# Editing a nanobody against the transcriptional activator HlyU

A tyrosine stands at the start of a strand in HlyU, a transcriptional activator from Pseudomonadota, just past a glutamate, a glycine and a lysine. Together with a leucine-rich helix and the short tail that follows it, this stretch forms the site considered here.

Target sequence: MTFDSVVPFREGKYLVSPLVRRTDAGCFAASVSIRSGQGSGTHDRVYRFEPRFSTPEGAQRFAAEQGRQWLLQRLAA

Starting nanobody: QLQLVESGGGLVQAGGSMRLSCAASRNIIDYLVGWHRQAPGKQRELVAKITSSATYYADSVKGRFTISRDNTKNTVYLQMNSLKVEDTAVYYCAALDLNTEKKYWGQGTQVTVSS

This is the structural model for those sequences.
Amino acid sequence: MTFDSVVPFREGKYLVSPLVRRTDAGCFAASVSIRSGQGSGTHDRVYRFEPRFSTPEGAQRFAAEQGRQWLLQRLAA
Amino acid sequence: QLQLVESGGGLVQAGGSMRLSCAASRNIIDYLVGWHRQAPGKQRELVAKITSSATYYADSVKGRFTISRDNTKNTVYLQMNSLKVEDTAVYYCAALDLNTEKKYWGQGTQVTVSS
């Protein structure tokens, strides 16, 4: 599996890493890694998405947006 | 310790506009800040919330209310347009520390919408 983590961003203790992979068909697939905590006590979640993209930038943007929505939906103020 | 002070509430006619402010005692960059409201006899409900990167609105206010923040003033705003009598409530500012998940509440500000 060959993923490029391009522009991770942090919201408090959460690190959101958009992941992009080139598929066998020459398109791009999007995933997002969400890591919470630090060191060996962290949780790391990876979500893989079914849409395919013609550019890596499109896949990255989609993955980043999914990560932001995950944070807003999970956390309540 | 984070302290939150709401202001801007009062009486307004239906169809009118009002802007609420939530002033924080320190930097709010790593906080999720939300507005909640509680009408008499009802449970408190989420209205809107904002982080450094994203916003969320309850369906009942979408398109009418706008949440925003000014980090230089440590303040979050709720712009309320096209107000309805049903928007009458005490509005509370709440903040969640995204590092510790500790939650803080303001004392609330009354909004009354008259027909």

All structures and outcomes are computed predictions, unconfirmed by experiment. Residues are numbered sequentially along each chain, without an antibody numbering scheme. Every edit is made in the nanobody, and each variant is compared with the current lead, the best design so far. The first lead is the starting design, which has no reliable placement on the target.

## Serine 52 to tyrosine and alanine 54 to methionine

Two small CDR2 residues with no assignable contacts, Ser52 and Ala54, become tyrosine and methionine. The variant scores below the current lead. Its placement remains uncertain, so contacts cannot explain the drop.

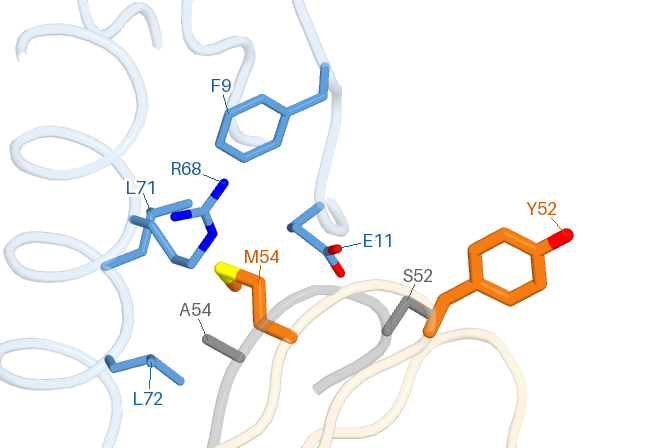
Serine 52 to tyrosine and alanine 54 to methionine, with old side chains gray, new ones orange, and target residues including Glu11, Arg68 and Leu72 blue. Each close-up shows one of several predicted models, with close polar atoms joined by dashes; some don't hold up in repeat predictions, and the text doesn't count them.

## Serine 53 to glutamate and threonine 55 to methionine

Changing serine 53 to glutamate and threonine 55 to methionine adds charge and length at CDR2 positions whose partners are unknown. This pair scores below the lead, again without a dependable pose.

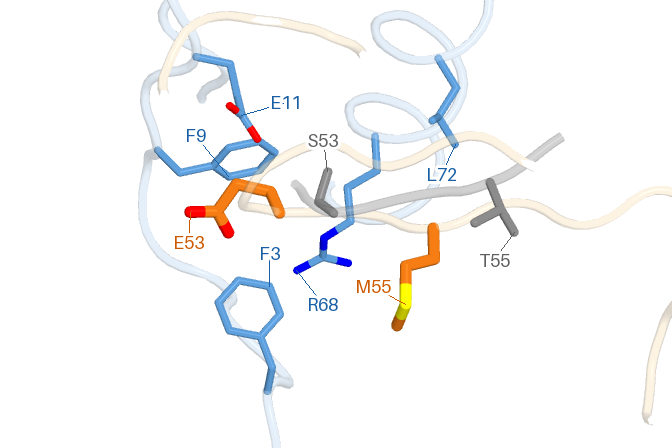
Serine 53 to glutamate and threonine 55 to methionine, with target Phe9, Glu11, Arg68 and Leu72.

## Serine 53 to threonine

Serine 53 to threonine keeps the hydroxyl of this still unplaced residue and adds a methyl group. The result scores about level with the lead. The pose stays unresolved, and serine is retained.

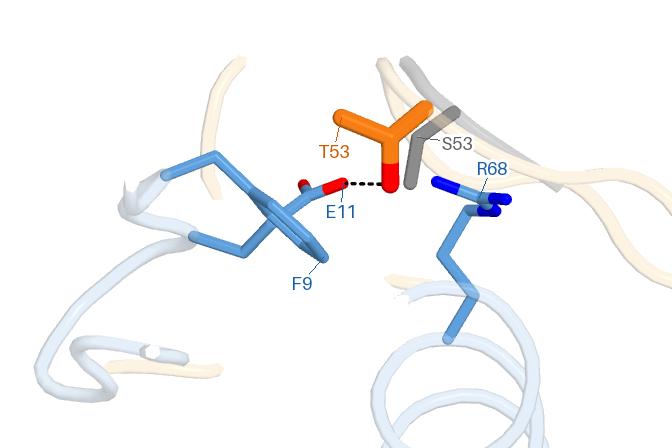
Serine 53 to threonine, with target Phe9, Glu11 and Arg68.

## Alanine 94 to tyrosine and asparagine 99 to phenylalanine

In CDR3, where contacts are equally undefined, Ala94 becomes tyrosine and Asn99 phenylalanine. With these aromatic rings the design scores below the lead, and no trustworthy interface emerges to show why.

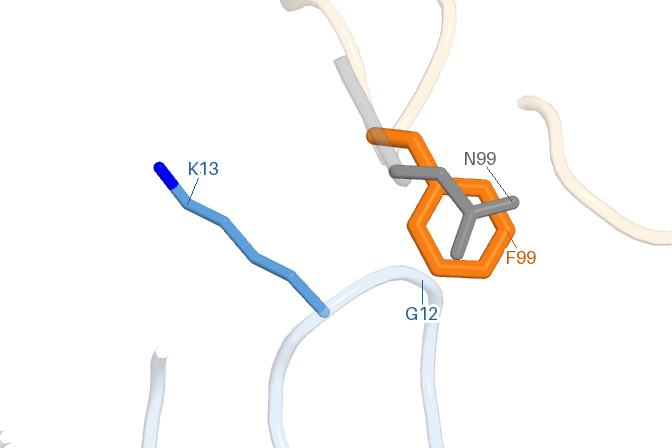
Asparagine 99 to phenylalanine, with target Gly12 and Lys13.

## Leucine 98 to aspartate

Leucine 98 to aspartate puts a charge in place of a hydrophobic CDR3 side chain with no known partner yet. It scores below the lead. The leucine's nonpolar surface may be useful, although the uncertain pose cannot confirm this.

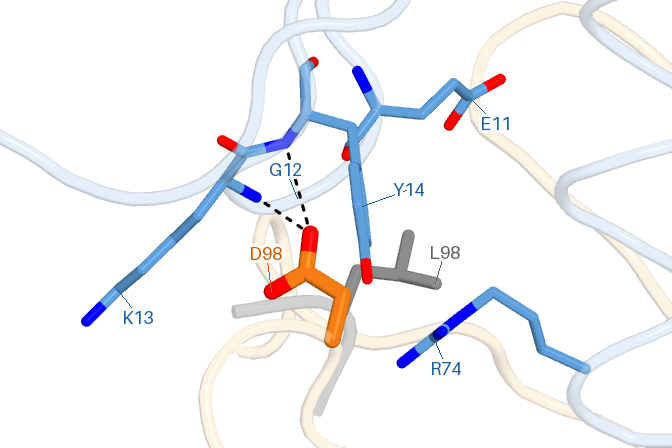
Leucine 98 to aspartate, with the old binder laid onto the new pose beside target Glu11, Tyr14 and Arg74.

## Lysine 49 to phenylalanine, leucine 96 to tyrosine and glutamate 101 to tryptophan

Lys49 in CDR2 becomes phenylalanine, while Leu96 and Glu101 in CDR3 become tyrosine and tryptophan; none has established contacts. The combination scores below the lead and leaves the nanobody's position in doubt.

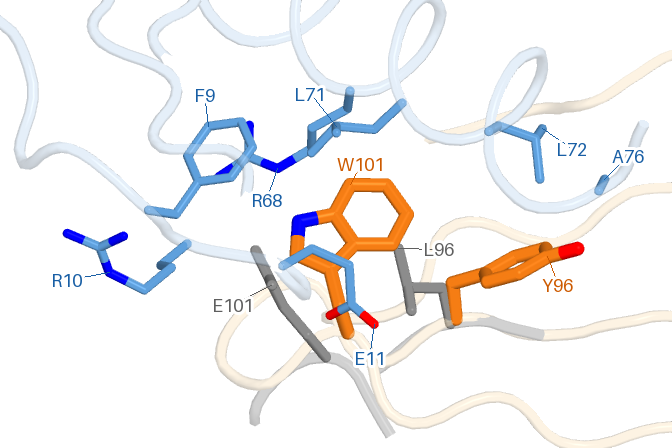
Glutamate 101 to tryptophan and leucine 96 to tyrosine, with the old binder laid onto the new pose beside target Glu11, Arg68 and Leu72.

## Glutamate 101 to aspartate

Glutamate 101 to aspartate shortens an acidic CDR3 side chain, so far without a defined partner, by one methylene. The variant scores above the current lead and replaces it.

The complex is now confidently modelled. Asp101 forms a salt bridge with target Lys13 and a hydrogen bond to target Tyr14. Since the charge is unchanged, the gain probably comes from geometry: a shorter, less flexible side chain may hold its carboxylate where both partners can reach it.

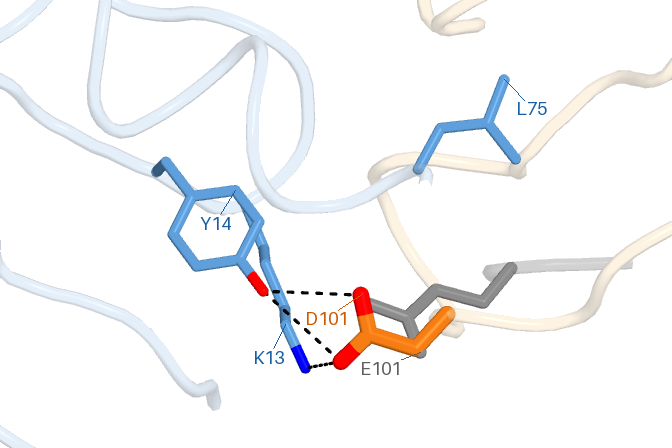
Glutamate 101 to aspartate, with target Lys13, Tyr14 and Leu75.

## Threonine 51 to serine

Thr51 in CDR2, which hydrogen-bonds to target Glu11, becomes serine. The edit scores below the lead, and the pose becomes unreliable. Serine keeps the hydroxyl, so threonine's methyl group may help orient it or steady the loop in this background.

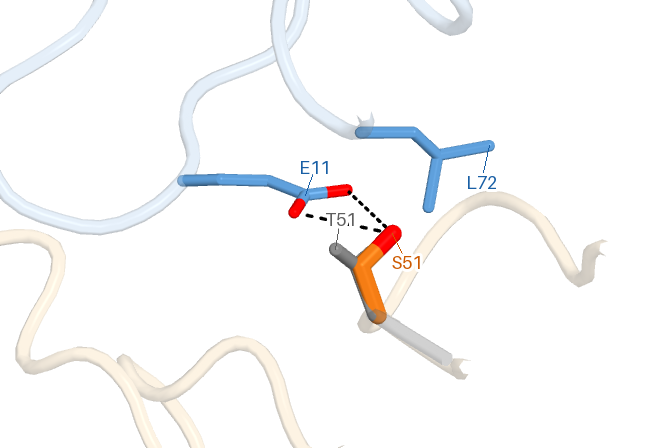
Threonine 51 to serine, with target Glu11 and Leu72.

## Leucine 98 to tryptophan

Leucine 98 to tryptophan enlarges a residue that rests against target Glu11 and Tyr14 and shares a main-chain hydrogen bond with target Lys13. The variant scores far below the lead, with no settled pose. Backbone pairing requires close approach, which the bulky indole plausibly obstructs. Alongside the aspartate result, this suggests a need for moderate size as well as hydrophobicity.

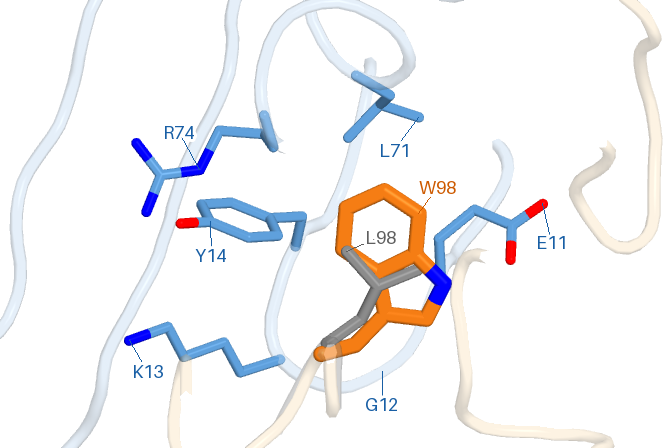
Leucine 98 to tryptophan, with target Glu11, Lys13, Tyr14 and Arg74.

## Aspartate 30 to histidine, serine 52 to glutamate and asparagine 99 to aspartate

Asp30 in CDR1, lying against target Gly12, becomes histidine. Ser52, whose backbone hydrogen-bonds to target Glu11, becomes glutamate. Asn99, which touches target Gly12 and hydrogen-bonds to the backbone of target Lys13, becomes aspartate. Together they score below the lead, and the placement turns uncertain. The new acids may be repelled by target Glu11, but no edit is isolated.

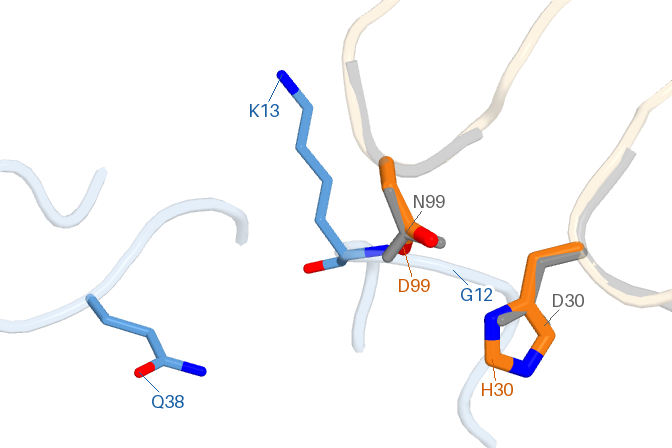
Asparagine 99 to aspartate and aspartate 30 to histidine, with target Gly12, Lys13 and Gln38.

## Threonine 55 to alanine and asparagine 99 to aspartate

Asparagine 99 to aspartate recurs beside target Gly12 and Lys13, now with threonine 55 to alanine, at a position that only grazes target Leu72. This design scores far below the lead and cannot be placed reliably. Aspartate lacks asparagine's hydrogen-bond donor, a possible liability in both variants, though the accompanying edits may contribute.

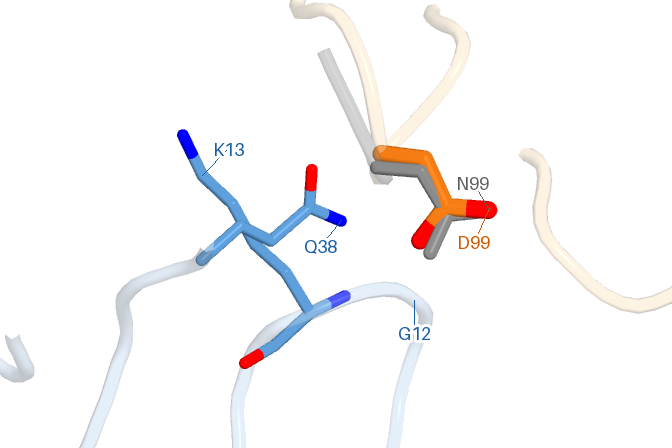
Asparagine 99 to aspartate, with target Gly12, Lys13 and Gln38.

## Leucine 32 to phenylalanine, serine 52 to lysine and aspartate 101 to glutamine

Leu32 in CDR1, nestled against target Leu72, Arg74 and Leu75, becomes phenylalanine. Ser52, beside target Glu11, becomes lysine, and Asp101, the partner of target Lys13 and Tyr14, becomes glutamine. The set scores far below the lead and loses its defined pose. Neutral glutamine cannot keep the salt bridge, and phenylalanine may crowd the helix, but their effects cannot be separated.

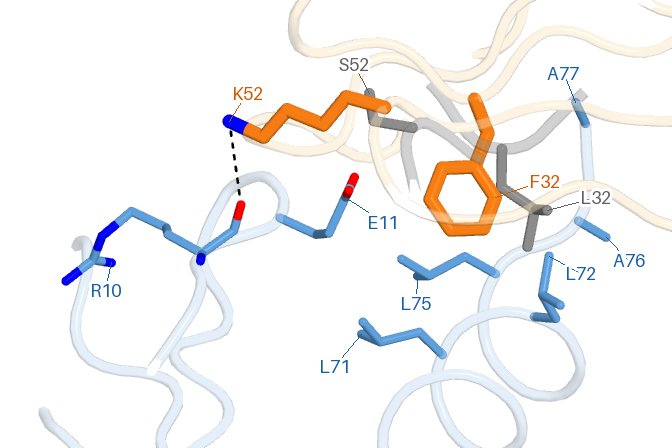
Leucine 32 to phenylalanine and serine 52 to lysine, with target Glu11, Leu72 and Leu75.

## Isoleucine 50 to methionine and leucine 98 to lysine

Ile50 in CDR2, in slight contact with target Leu72, becomes methionine, while Leu98, set against target Glu11 and Tyr14, becomes lysine. The variant scores far below the lead, its pose undetermined. A preference for leucine at 98 would fit the earlier results, although the methionine may share responsibility.

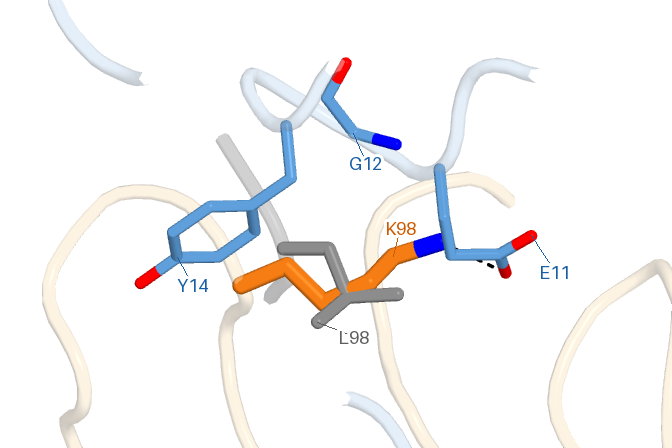
Leucine 98 to lysine, with target Glu11, Gly12 and Tyr14.

## Threonine 51 to methionine and lysine 103 to glutamine

Threonine 51 to methionine replaces the hydroxyl bonded to target Glu11, and lysine 103 to glutamine neutralizes a CDR3 residue resting on target Leu75. The pair scores far above the current lead, and both edits are carried forward.

Met51 lies across target Glu11, Arg68, Leu71 and Leu72. Gln103 touches target Leu75 and Ala76 and hydrogen-bonds to the latter's backbone. Binder Leu96 and Trp105 gain contact with target Leu75 and Ala77, respectively, while binder Lys49 loses its hydrogen bond to the target's Leu75 backbone and binder Ala54 leaves target Leu72. Broader packing on the helix and a closer fit to the tail could each explain the gain.

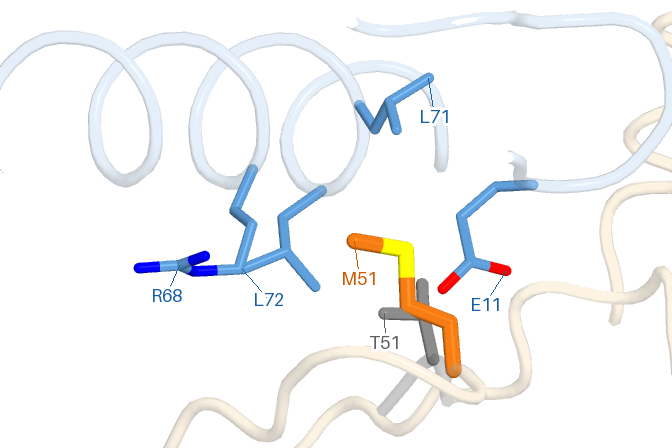
Threonine 51 to methionine, with target Glu11, Arg68, Leu71 and Leu72.

## Methionine 51 to serine and alanine 54 to serine

Met51, spanning target Glu11 and the helix, and Ala54, against target Arg68, both become serine. The result scores far below the lead. Ser54 keeps the arginine contact, whereas Ser51 trades methionine's packing for a hydrogen bond to target Glu11. Lost nonpolar contact is a plausible cost in this background, though the edit at 54 may also matter.

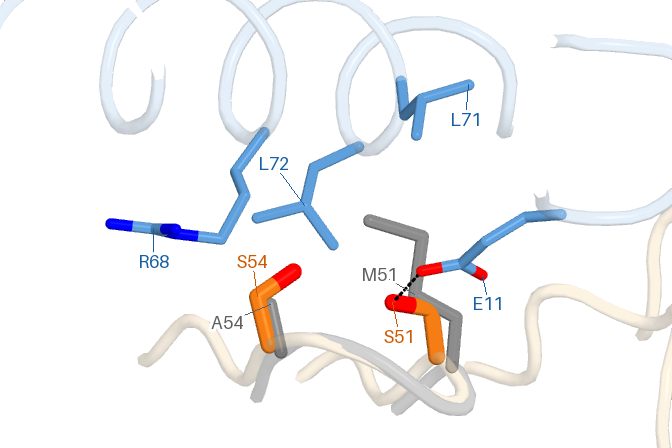
Methionine 51 to serine and alanine 54 to serine, with target Glu11, Arg68, Leu71 and Leu72.

## Leucine 32 to serine and threonine 55 to tyrosine

Leu32, now against target Leu72 and Leu75, becomes serine, and Thr55, at the fringe of target Leu72, becomes tyrosine. This variant scores far below the lead.

Ser32 only brushes target Leu72, and Tyr55 scarcely reaches target Gln69 and Leu72. Binder Ala54 regains target Leu72, but binder His36 and Lys49 lose target Leu75, and binder Gln103 loses its hydrogen bond to the tail. A hydrophobic residue at 32 probably helps seat this end of the target.

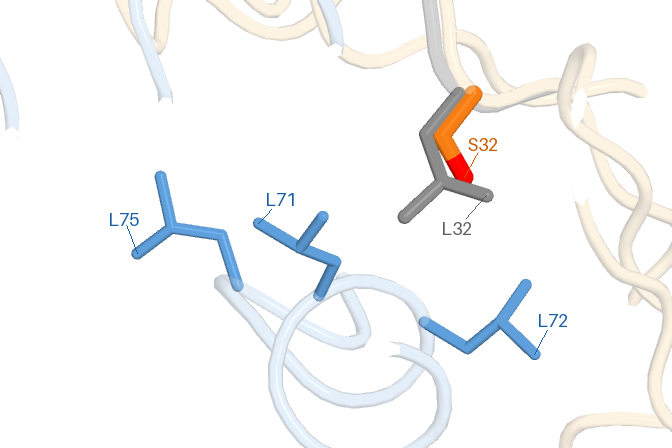
Leucine 32 to serine, with target Leu71, Leu72 and Leu75.

## Leucine 32 to valine, methionine 51 to serine and lysine 102 to glutamate

Leu32, on target Leu72 and Leu75, becomes valine, and Met51, across target Glu11 and the helix, becomes serine. Lys102 in CDR3, which has no persistent target contact, becomes glutamate. Scoring above the current lead, the variant takes its place with all three edits.

Val32 retains both leucine contacts, Ser51 only skims target Glu11 and Leu72, and Glu102 finds no stable partner. Binder Asp30 and Lys49 gain hydrogen bonds to the target backbone at Gly12 and Leu75, respectively, and binder Ala54 meets target Leu72. Binder Ser52 loses its bond to target Glu11, and binder Ser53 its contact with target Phe9.

Both earlier variants with Ser51 scored below their leads, so context appears to matter. The smaller valine may let the surfaces settle differently, or the charge reversal may suit the site's basic residues from a distance; neither is tested alone.

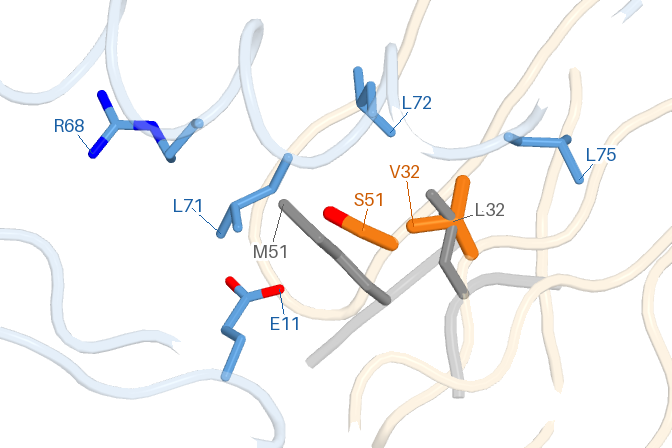
Leucine 32 to valine and methionine 51 to serine, with target Glu11, Leu72 and Leu75.

## Alanine 54 to tyrosine and aspartate 101 to phenylalanine

Ala54, against target Arg68 and Leu72, becomes tyrosine. Asp101, now salt-bridged to target Lys13 and Arg74 and hydrogen-bonded to target Tyr14, becomes phenylalanine. The design scores far below the lead, with no credible placement. Phenylalanine can make none of those polar bonds, a likely cause, and tyrosine may add crowding at the helix.

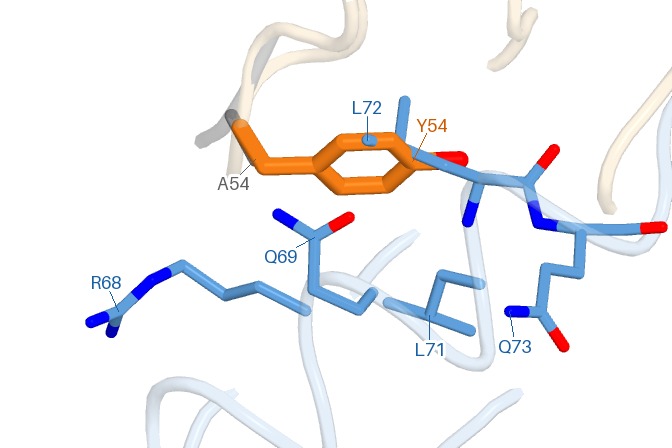
Alanine 54 to tyrosine, with the variant laid onto the earlier design's pose beside target Arg68, Gln69 and Leu72.

## Alanine 54 to glycine

Alanine 54 to glycine removes the methyl group touching target Arg68 and Leu72. It scores about the same as the lead, which is retained. Both contacts fade, but binder Ser51 hydrogen-bonds to target Glu11, binder Ser53 meets target Phe9, and the backbone of binder Thr55 bonds to target Gln69. These gains may offset the lost packing.

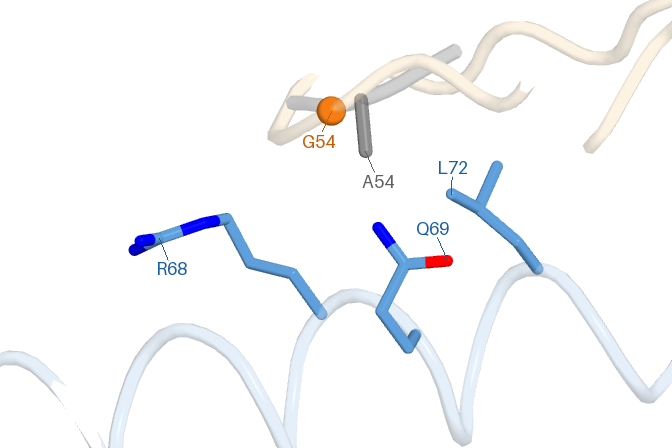
Alanine 54 to glycine, with target Arg68, Gln69 and Leu72.

## What HlyU asks of a binder

The best design overall is: QLQLVESGGGLVQAGGSMRLSCAASRNIIDYVVGWHRQAPGKQRELVAKISSSATYYADSVKGRFTISRDNTKNTVYLQMNSLKVEDTAVYYCAALDLNTDEQYWGQGTQVTVSS

It carries Val32, Ser51, Asp101, Glu102 and Gln103, scores far above the starting design, and has a confidently predicted interface.

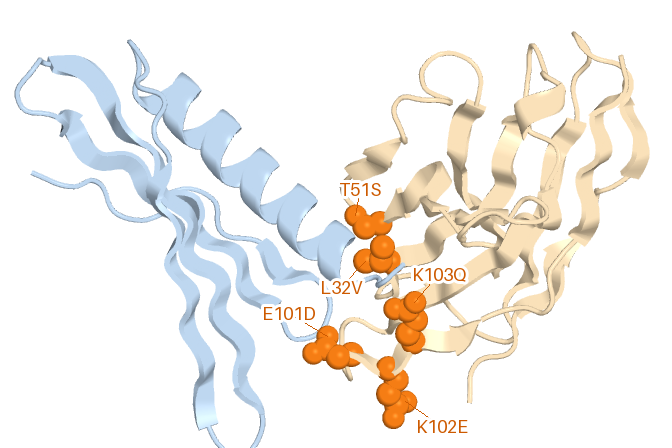
The whole final complex, with the target pale blue, the binder pale orange, and side chains that differ from the start as orange spheres.

At the target's strand and turn, the predictions favor a closely fitted CDR3. The clearest preference is a short acid at binder position 101, serving target Lys13, Tyr14 and Arg74. Binder Leu98 supplies a medium-sized hydrophobic side chain and backbone pairing, while binder Asn99 and Asp30 hydrogen-bond to the turn's main chain.

Along the helix and tail, they favor aliphatic packing bordered by hydrogen bonds. Valine or leucine at binder position 32 covers target Leu72 and Leu75, with binder Leu96 against target Arg74 and Leu75. Binder Lys49 and Gln103 bond to the target backbone, and framework His36 and Trp105 meet target Ala77. In CDR2, Ser53 bonds to target Glu11, position 54 accepts alanine or glycine, and the choice between methionine and serine at 51 appears to depend on accompanying edits.

The predictions argue against aspartate or tryptophan at binder position 98. Less directly, because the edits came in groups, they also disfavor removing the acid at 101, introducing one at 99, placing serine or phenylalanine at 32, and adding bulk at 52 or 54.